A minibinder against a tRNA sulfurtransferase

A phenylalanine, flanked by proline and valine in a loop, marked this site on tRNA-cytidine(32) 2-sulfurtransferase from a Synergistaceae bacterium. Near it lay a strand and several helices. Every structure and binding effect described here was computed, and none was measured.

Target sequence: MKERDERSPCSLCANMRRGILANSSKELGCGVIALGHHKDDAAETVLMNLFYGGRFKCFHPHLYMSRTGIRVIRPFVYVEERRIRLEAERLALPVISSCCPYGDKSKRKSTKEIVASLEKEIPELKSNIAHALRHLRENESWPKGMLNE

Starting binder, 94 residues: MIKKFLKESGIDVLVVSKDSVKHIYLDKNGNLVIKELPKEEADKIRKELRDAVKKLFKIEEPSEEFMRILILNGVILISPDFEVEFDGKPILKN

Co-folded model of the target and the binder:
């Protein structure tokens, strides 16, 4: 029963999308934002966007935001969540994560469960998704506005 | 906007500069706290961050503090006076 008060904090992605984090970085005089998104986050994001949004997209591991001059990096995108969780346990880190289930938690939770289920049959699933993100080819997708080749 | 980010996200922020590393968060009463880390800890974080950016997307042995802040929904902000390199160039040079 997670019945606190009415509301919980927004997710990191929502604050990124609203520009709050980038503006906060500028207020503090900082030009680079490093985020802890990992391999599982990327796989879940791709599949969630595809399944529920009909879009093939993911966050970028290295992004320059020309409007603000802010650069975003995600150093852990090839690290599996399992590996990170194991290291956290080995180091006896307290669970201080508000790994917020409060965004679109039903879609993200469903996607996480789907990935876990598929991984049982396709152990290389997350690696294949990461490989696909790095090797997109324009000639292997439907061009916008073209009907035939 | 930092206080708004902290409140809405529930995520702490680590600010890394040439001469300091500061932990920014909301205490249990909702007050903004800016705490400078001890020199030894700050030096370790700066070294690890510099190494991590050089090897962007490949982290083998992250420090306890780096993991705690970044993996558990932490955010690291890097000041321009703290030079970090990626692909042989300062990362902020554009």
């Amino acid at each position: 029963m997670k019945e606190r008060d009415e509301r919980s904090p927004c997710s990191l992605c929502a604050n990124m999308r609203r520009g709050i984090l980038a503006n906060s970085s500028k207020e503090l005089g900082c030009g680079v934002i490093a985020l802890g998104h990992h391999k599982d986050d990327a796989a879940e994001t791709v599949l969630m966007n595809l399944f529920y949004g009909g879009r093939f997209k993911c966050f970028h591991p290295h992004l320059y935001m020309s409007r603000t001059g802010i650069r975003v990096i995600r150093p852990f995108v090839y690290v599996e969540e399992r590996r990170i969780r194991l290291e956290a346990e080995r180091l006896a880190l307290p669970v201080i994560s508000s790994c917020c289930p409060y965004g679109d938690k039903s879609k993200r939770k469903s996607t996480k469960e789907i990935v876990a289920s598929l991984e049982k049959e396709i152990p290389e699933l997350k690696s294949n998704i990461a490989h696909a993100l790095r090797h997109l080819r324009e000639n292997e997708s439907w061009p916008k506005g073209m009907l035939n080749e | 906007m930092i206080k708004k980010f902290l409140k809405e996200s529930g995520i702490d922020v680590l600010v890394v500069s040439k001469d300091s590393v500061k932990h920014i968060y909301l205490d249990k009463n909702g007050n903004l706290v800016i705490k400078e880390l001890p020199k030894e800890e700050a030096d370790k974080i700066r070294k690890e961050l510099r190494d991590a950016v050089k090897k962007l997307f490949k982290i083998e042995e992250p420090s306890e503090e780096f993991m705690r802040i970044l993996i558990l929904n932490g955010v690291i902000l890097i000041s321009p006076d703290f030079e970090v390199e990626f692909d042989g160039k300062p990362i902020l040079k554009n």

Each round edited the parent, the best binder so far, and edits were carried forward only when they improved on it.

Round 1. Binder glutamate 8 went to isoleucine and serine 9 to leucine. Glu8 had formed a salt bridge with target Arg18 and a backbone hydrogen bond with Cys10, while Ser9 grazed the target. With both edits logged, predicted affinity worsened. Ile8 brushed target Ile20 and Leu9 met Leu21, but the binder's first residues lost their backbone bonds to target Ser24, suggesting that its first helix had shifted.

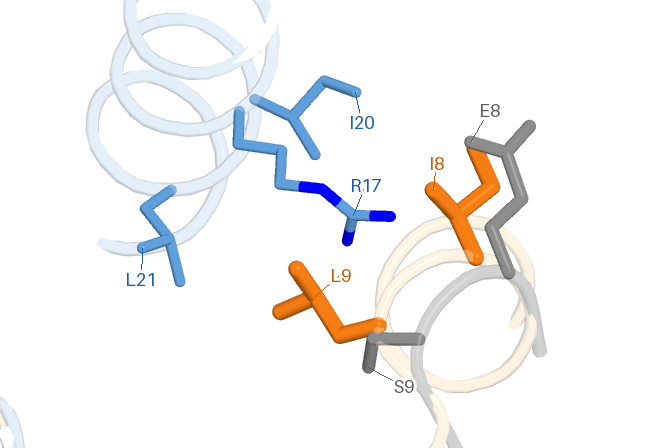
Binder glutamate 8 to isoleucine and serine 9 to leucine near target Ile20 and Leu21, with the old binder laid onto the new pose, old side chains gray, new ones orange and target residues blue. The close-ups each come from a single predicted structure, whose polar contacts are dashed; the text counts only contacts that most of the models share.

Round 2. Binder isoleucine 24 went to tyrosine and leucine 77 to valine. Ile24 had touched target Leu28, and Leu77 had rested against Ser25, Cys30 and Ile33. For this pair, predicted binding was far lower. Tyr24 still met target Leu28, but Val77 reached only Cys30. The shorter side chain probably underfilled its pocket, although the tyrosine may have contributed.

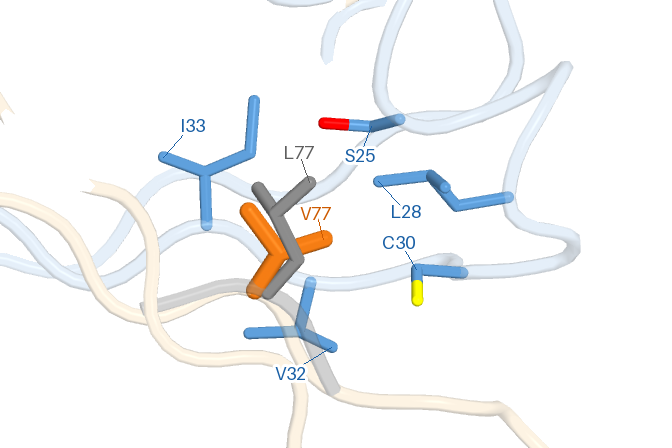
Binder leucine 77 to valine among target Ser25, Cys30 and Ile33.

Round 3. Binder lysine 58, which had no lasting target contact, went to phenylalanine. Placed in the parent, the edit left predicted binding about where it was. The ring only skimmed target Tyr78, apparently burying too little surface to matter.

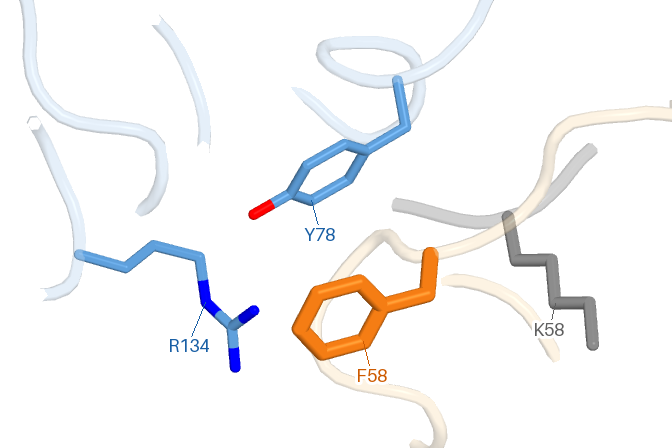
Binder lysine 58 to phenylalanine near target Tyr78 and Arg134.

Round 4. Binder isoleucine 2 went to histidine and phenylalanine 57 to leucine. Ile2 had lain against target Ser24 and Leu28, its backbone bonded to Ser24, while Phe57 covered Pro61 and His62. Following the edits, predicted binding was reduced. His2 instead hydrogen-bonded to target Glu27, Leu57 moved to Tyr78 and Val79, and binder Met1 lost part of its hold. Either rearrangement could have been responsible.

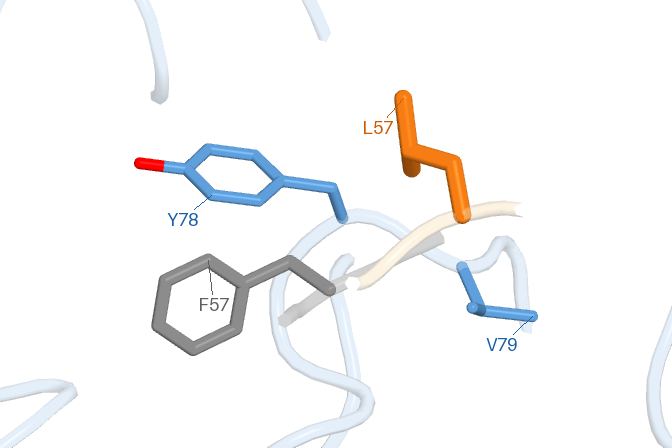
Binder phenylalanine 57 to leucine beside target Tyr78 and Val79, with the old binder laid onto the new pose.

Round 5. Binder leucine 77 went to asparagine and proline 80 to serine. Leu77 had occupied its pocket by target Ile33, and Pro80 had lightly touched Gly29, Cys30 and Gly31. Against the parent, the variant was predicted to bind far more weakly. No reliable pose emerged. Burying a polar amide in place of leucine was a plausible cause, though the edits were not separated.

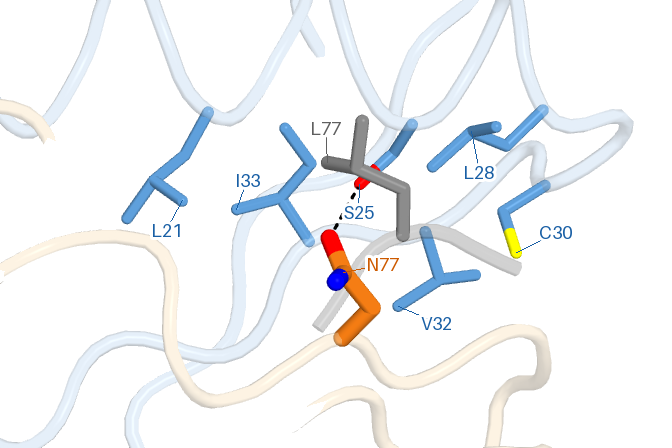
Binder leucine 77 to asparagine among target Leu21, Ser25, Cys30 and Ile33.

Round 6. Binder arginine 68 went to methionine and isoleucine 78 to tryptophan. Arg68 had leaned on target Leu93, while Ile78 paired through its backbone with Gly31 and Val32. Once these were logged, predicted affinity worsened sharply. The binder could not be placed with confidence, and this round alone could not distinguish lost charge from added bulk.

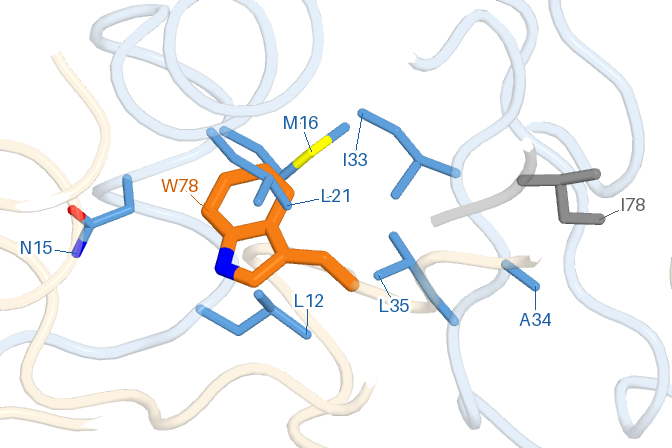
Binder isoleucine 78 to tryptophan, laid onto the parent's pose near target Leu21, Ile33 and Ala34.

Round 7. Binder proline 80, in glancing contact with target Gly29 through Gly31, went to asparagine. For this edit, predicted binding was higher, and the variant became the parent. Asn80 made a backbone hydrogen bond with target Gly29, and its side chain bonded to the backbone of Gly29 and Gly31. Proline has no amide hydrogen to donate, so replacing it probably let the pairing between binder and target strands extend.

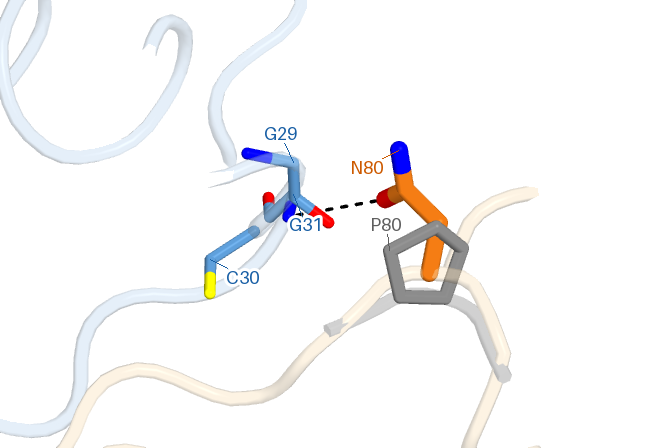
Binder proline 80 to asparagine beside target Gly29, Cys30 and Gly31.

Round 8. Binder glutamate 8, still salt-bridged to target Arg18, went to histidine. In the new parent, this left predicted binding essentially unmoved. His8 merely brushed target Arg7, Ser11, Asn15 and Ile20. The bridge thus seemed dispensable, and its loss alone was unlikely to explain round 1.

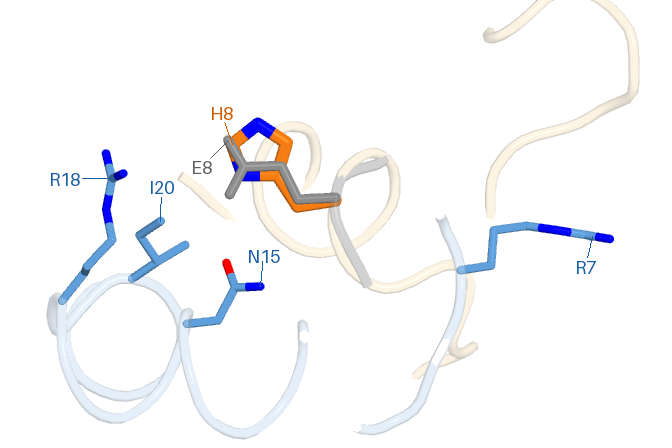
Binder glutamate 8 to histidine near target Asn15, Arg18 and Ile20.

Round 9. Binder valine 53 went to phenylalanine and serine 79 to histidine. Val53 had just reached target Ile73, and Ser79 had grazed Gly29 and Cys30. Following the edits, predicted binding was practically unaltered. Both rings settled more fully against those same partners, and the contacts did not explain why this brought no gain.

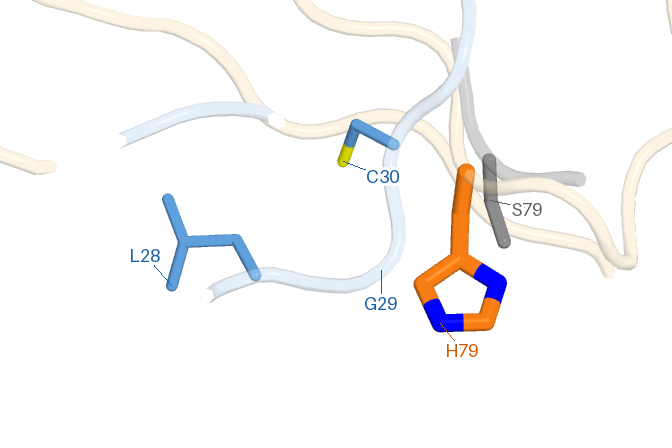
Binder serine 79 to histidine beside target Gly29 and Cys30.

Round 10. Binder isoleucine 2 went to methionine and glutamate 64 to serine. Ile2 had held target Ser24 and Leu28, while Glu64 sat near the like charge of target Glu87. Variant and parent were predicted to bind about equally. Met2 kept the backbone bond to target Ser24 but lost the packing, and Ser64 hydrogen-bonded to Glu87. Relief of repulsion may have offset the loss.

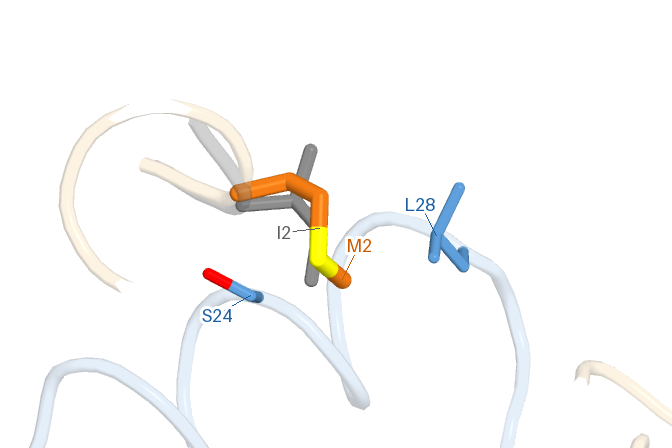
Binder isoleucine 2 to methionine near target Ser24 and Leu28.

Round 11. Binder methionine 67 went to isoleucine and asparagine 80 to lysine. Met67 had contacted target Phe76, Arg83 and Ile84, and Asn80 had bonded to Gly29 and Gly31. With these logged, predicted affinity was roughly maintained. Ile67 met target Phe76 and Glu87. Lys80 lay along target Cys30 and Gly31 and kept the backbone bond to Gly29, hinting that this bond mattered more than asparagine's side chain.

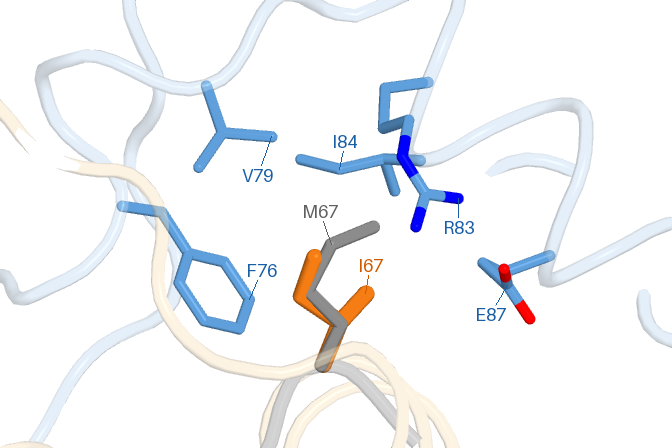
Binder methionine 67 to isoleucine among target Phe76, Arg83, Ile84 and Glu87.

Round 12. Binder glycine 10 went to tyrosine and isoleucine 11 to aspartate. The Gly10 backbone had bonded to target Lys2, and Ile11 had touched Leu12. For this pair, predicted binding was broadly steady. Tyr10 found target Ile96, while Asp11 skimmed Ser8 and Leu12. This binder loop seemed able to trade one peripheral contact for another.

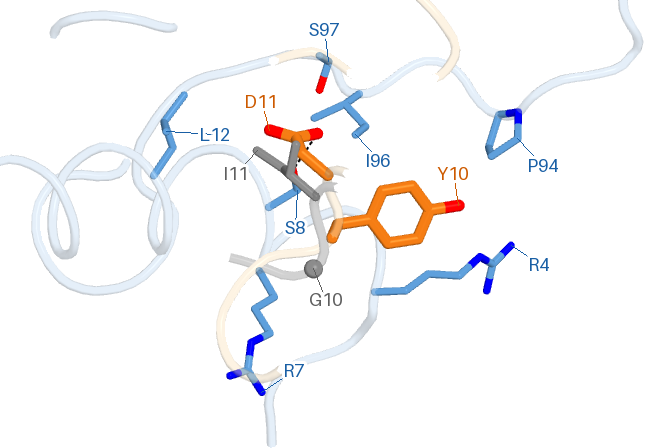
Binder glycine 10 to tyrosine and isoleucine 11 to aspartate near target Ser8, Leu12 and Ile96.

Round 13. Binder arginine 68 went to alanine and valine 75 to leucine. Arg68 now lay against target Leu91, and Val75 against Leu21 and Leu35. Placed in the parent, the edits shifted predicted binding very unfavorably. The model gave no trustworthy arrangement. Leucine may have crowded the strand interface, but the removal of Arg68, shared with round 6, was also suspect.

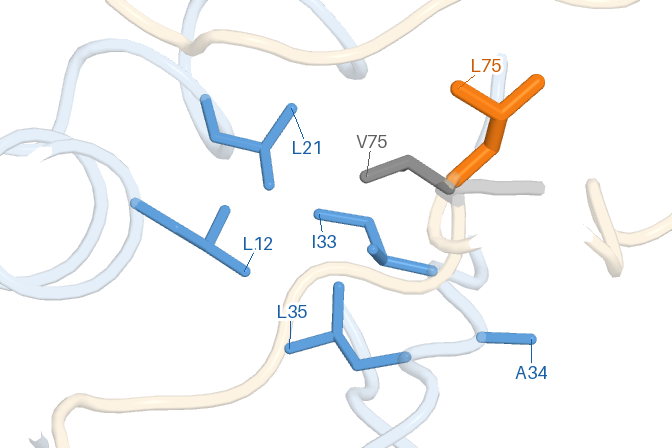
Binder valine 75 to leucine, laid onto the parent's pose near target Leu21 and Leu35.

Round 14. Binder isoleucine 11 went to glutamate and leucine 77 to lysine. Ile11 had touched target Leu12, and Leu77 had filled the space by Ser25, Cys30 and Ile33. Following the edits, predicted binding was greatly reduced. The pose became uncertain. Since an acid at position 11 had been tolerated in round 12, a charge in the leucine pocket was the likelier cause.

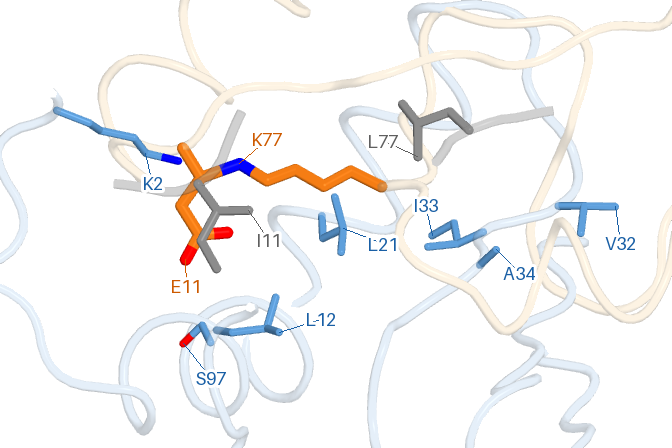
Binder leucine 77 to lysine and isoleucine 11 to glutamate, laid onto the parent's pose near target Leu12, Leu21 and Ile33.

Round 15. Binder isoleucine 71 went to valine and isoleucine 78 to tryptophan. Ile71 had contacted target Ile84, Glu87 and Ala88, and Ile78 had paired with Gly31 and Val32. The variant was predicted to bind much like the parent. Val71 met target Phe76 and Ala88, while Trp78 preserved the pairing and reached Ile73. Tryptophan could therefore fit, which pointed toward the loss of Arg68 in round 6, unless Val71 compensated here.

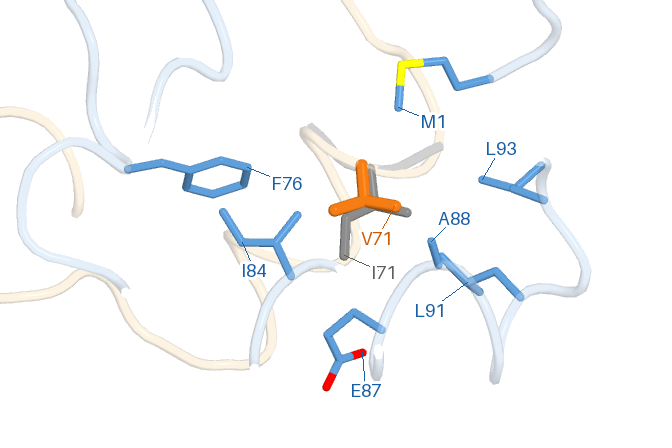
Binder isoleucine 71 to valine among target Phe76, Ile84, Glu87 and Ala88.

Round 16. Binder phenylalanine 5 went to tyrosine and glycine 10 to isoleucine. Phe5 had nestled among target Leu12, Asn15 and Leu21, and Gly10 had bonded to Lys2. When these were logged, predicted affinity worsened severely. No dependable pose remained. Position 10 had accepted tyrosine, so a buried hydroxyl at position 5 was a reasonable suspect, though branched isoleucine might also have strained the loop.

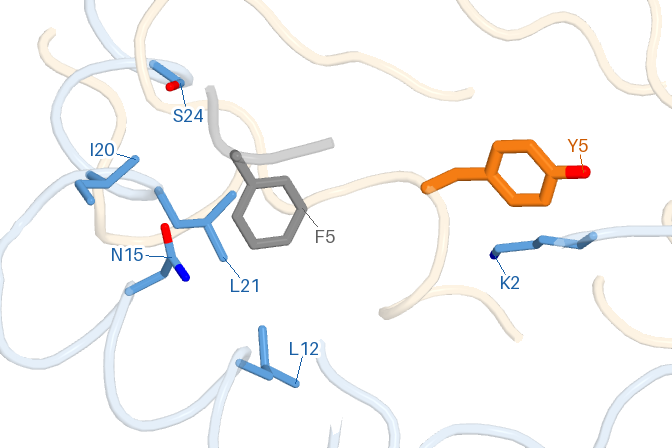
Binder phenylalanine 5 to tyrosine, laid onto the parent's pose near target Leu12, Asn15 and Leu21.

Round 17. Binder valine 53, at the fringe of target Ile73, went to leucine. For this edit, predicted binding held about steady. Leu53 pressed closer to target Ile73, while minor contacts elsewhere disappeared. As in round 9, extra bulk here seemed to earn little.

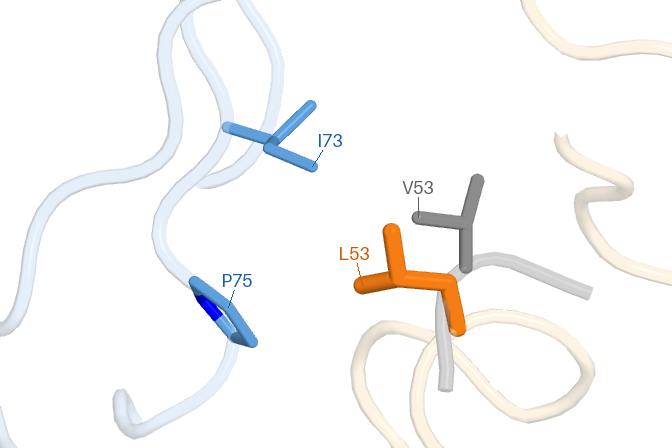
Binder valine 53 to leucine near target Ile73 and Pro75.

Round 18. Binder isoleucine 11 went to leucine and leucine 70 to phenylalanine. Ile11 had touched target Leu12, and Leu70 had rested on Gly36 and Phe76. Placed in the parent, the edits shifted predicted binding favorably, and both were kept. Leu11 made no persistent contact, whereas Phe70 retained target Gly36 and Phe76 and added Ala34 and Leu35. The broader ring probably filled the space between strand and loop better, although it was not tried alone.

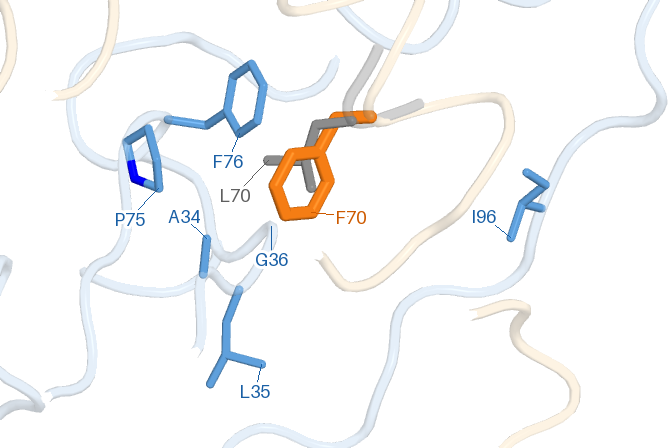
Binder leucine 70 to phenylalanine among target Ala34, Leu35, Gly36 and Phe76.

The round 18 variant was the best overall. It carried Leu11, Phe70 and Asn80, had a confidently modelled interface, and was predicted to bind better than the starting design.

Final binder: MIKKFLKESGLDVLVVSKDSVKHIYLDKNGNLVIKELPKEEADKIRKELRDAVKKLFKIEEPSEEFMRIFILNGVILISNDFEVEFDGKPILKN

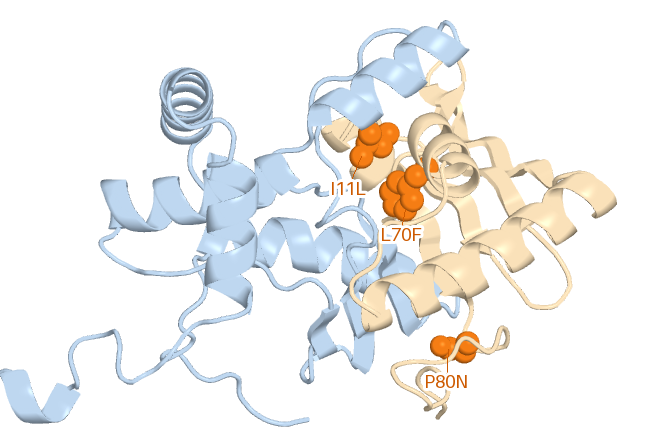
The final complex, with the target pale blue, the binder pale orange and side chains that differ from the start as orange spheres.

The predictions favored a binder that paired its backbone, at Ile76, Ile78 and Asn80, with the target stretch from Gly29 to Ala34. Position 80 appeared to need a backbone hydrogen-bond donor, which proline could not supply. Beside this strand, the favored designs kept leucine at 77 against target Cys30 and Ile33, and Val75 and Phe5 against target Leu21. Around target Phe76 they placed nonpolar side chains, including Phe66, Met67 and Phe70. They also retained binder Arg68, which formed a salt bridge with target Glu87 in the final model.

The predictions argued against shorter, polar or charged residues at binder position 77, against removing Arg68, and more tentatively against enlarging Val75 or adding a hydroxyl to Phe5, though each of these came with a second edit. Added bulk at peripheral positions 53, 58 and 79 brought no predicted benefit.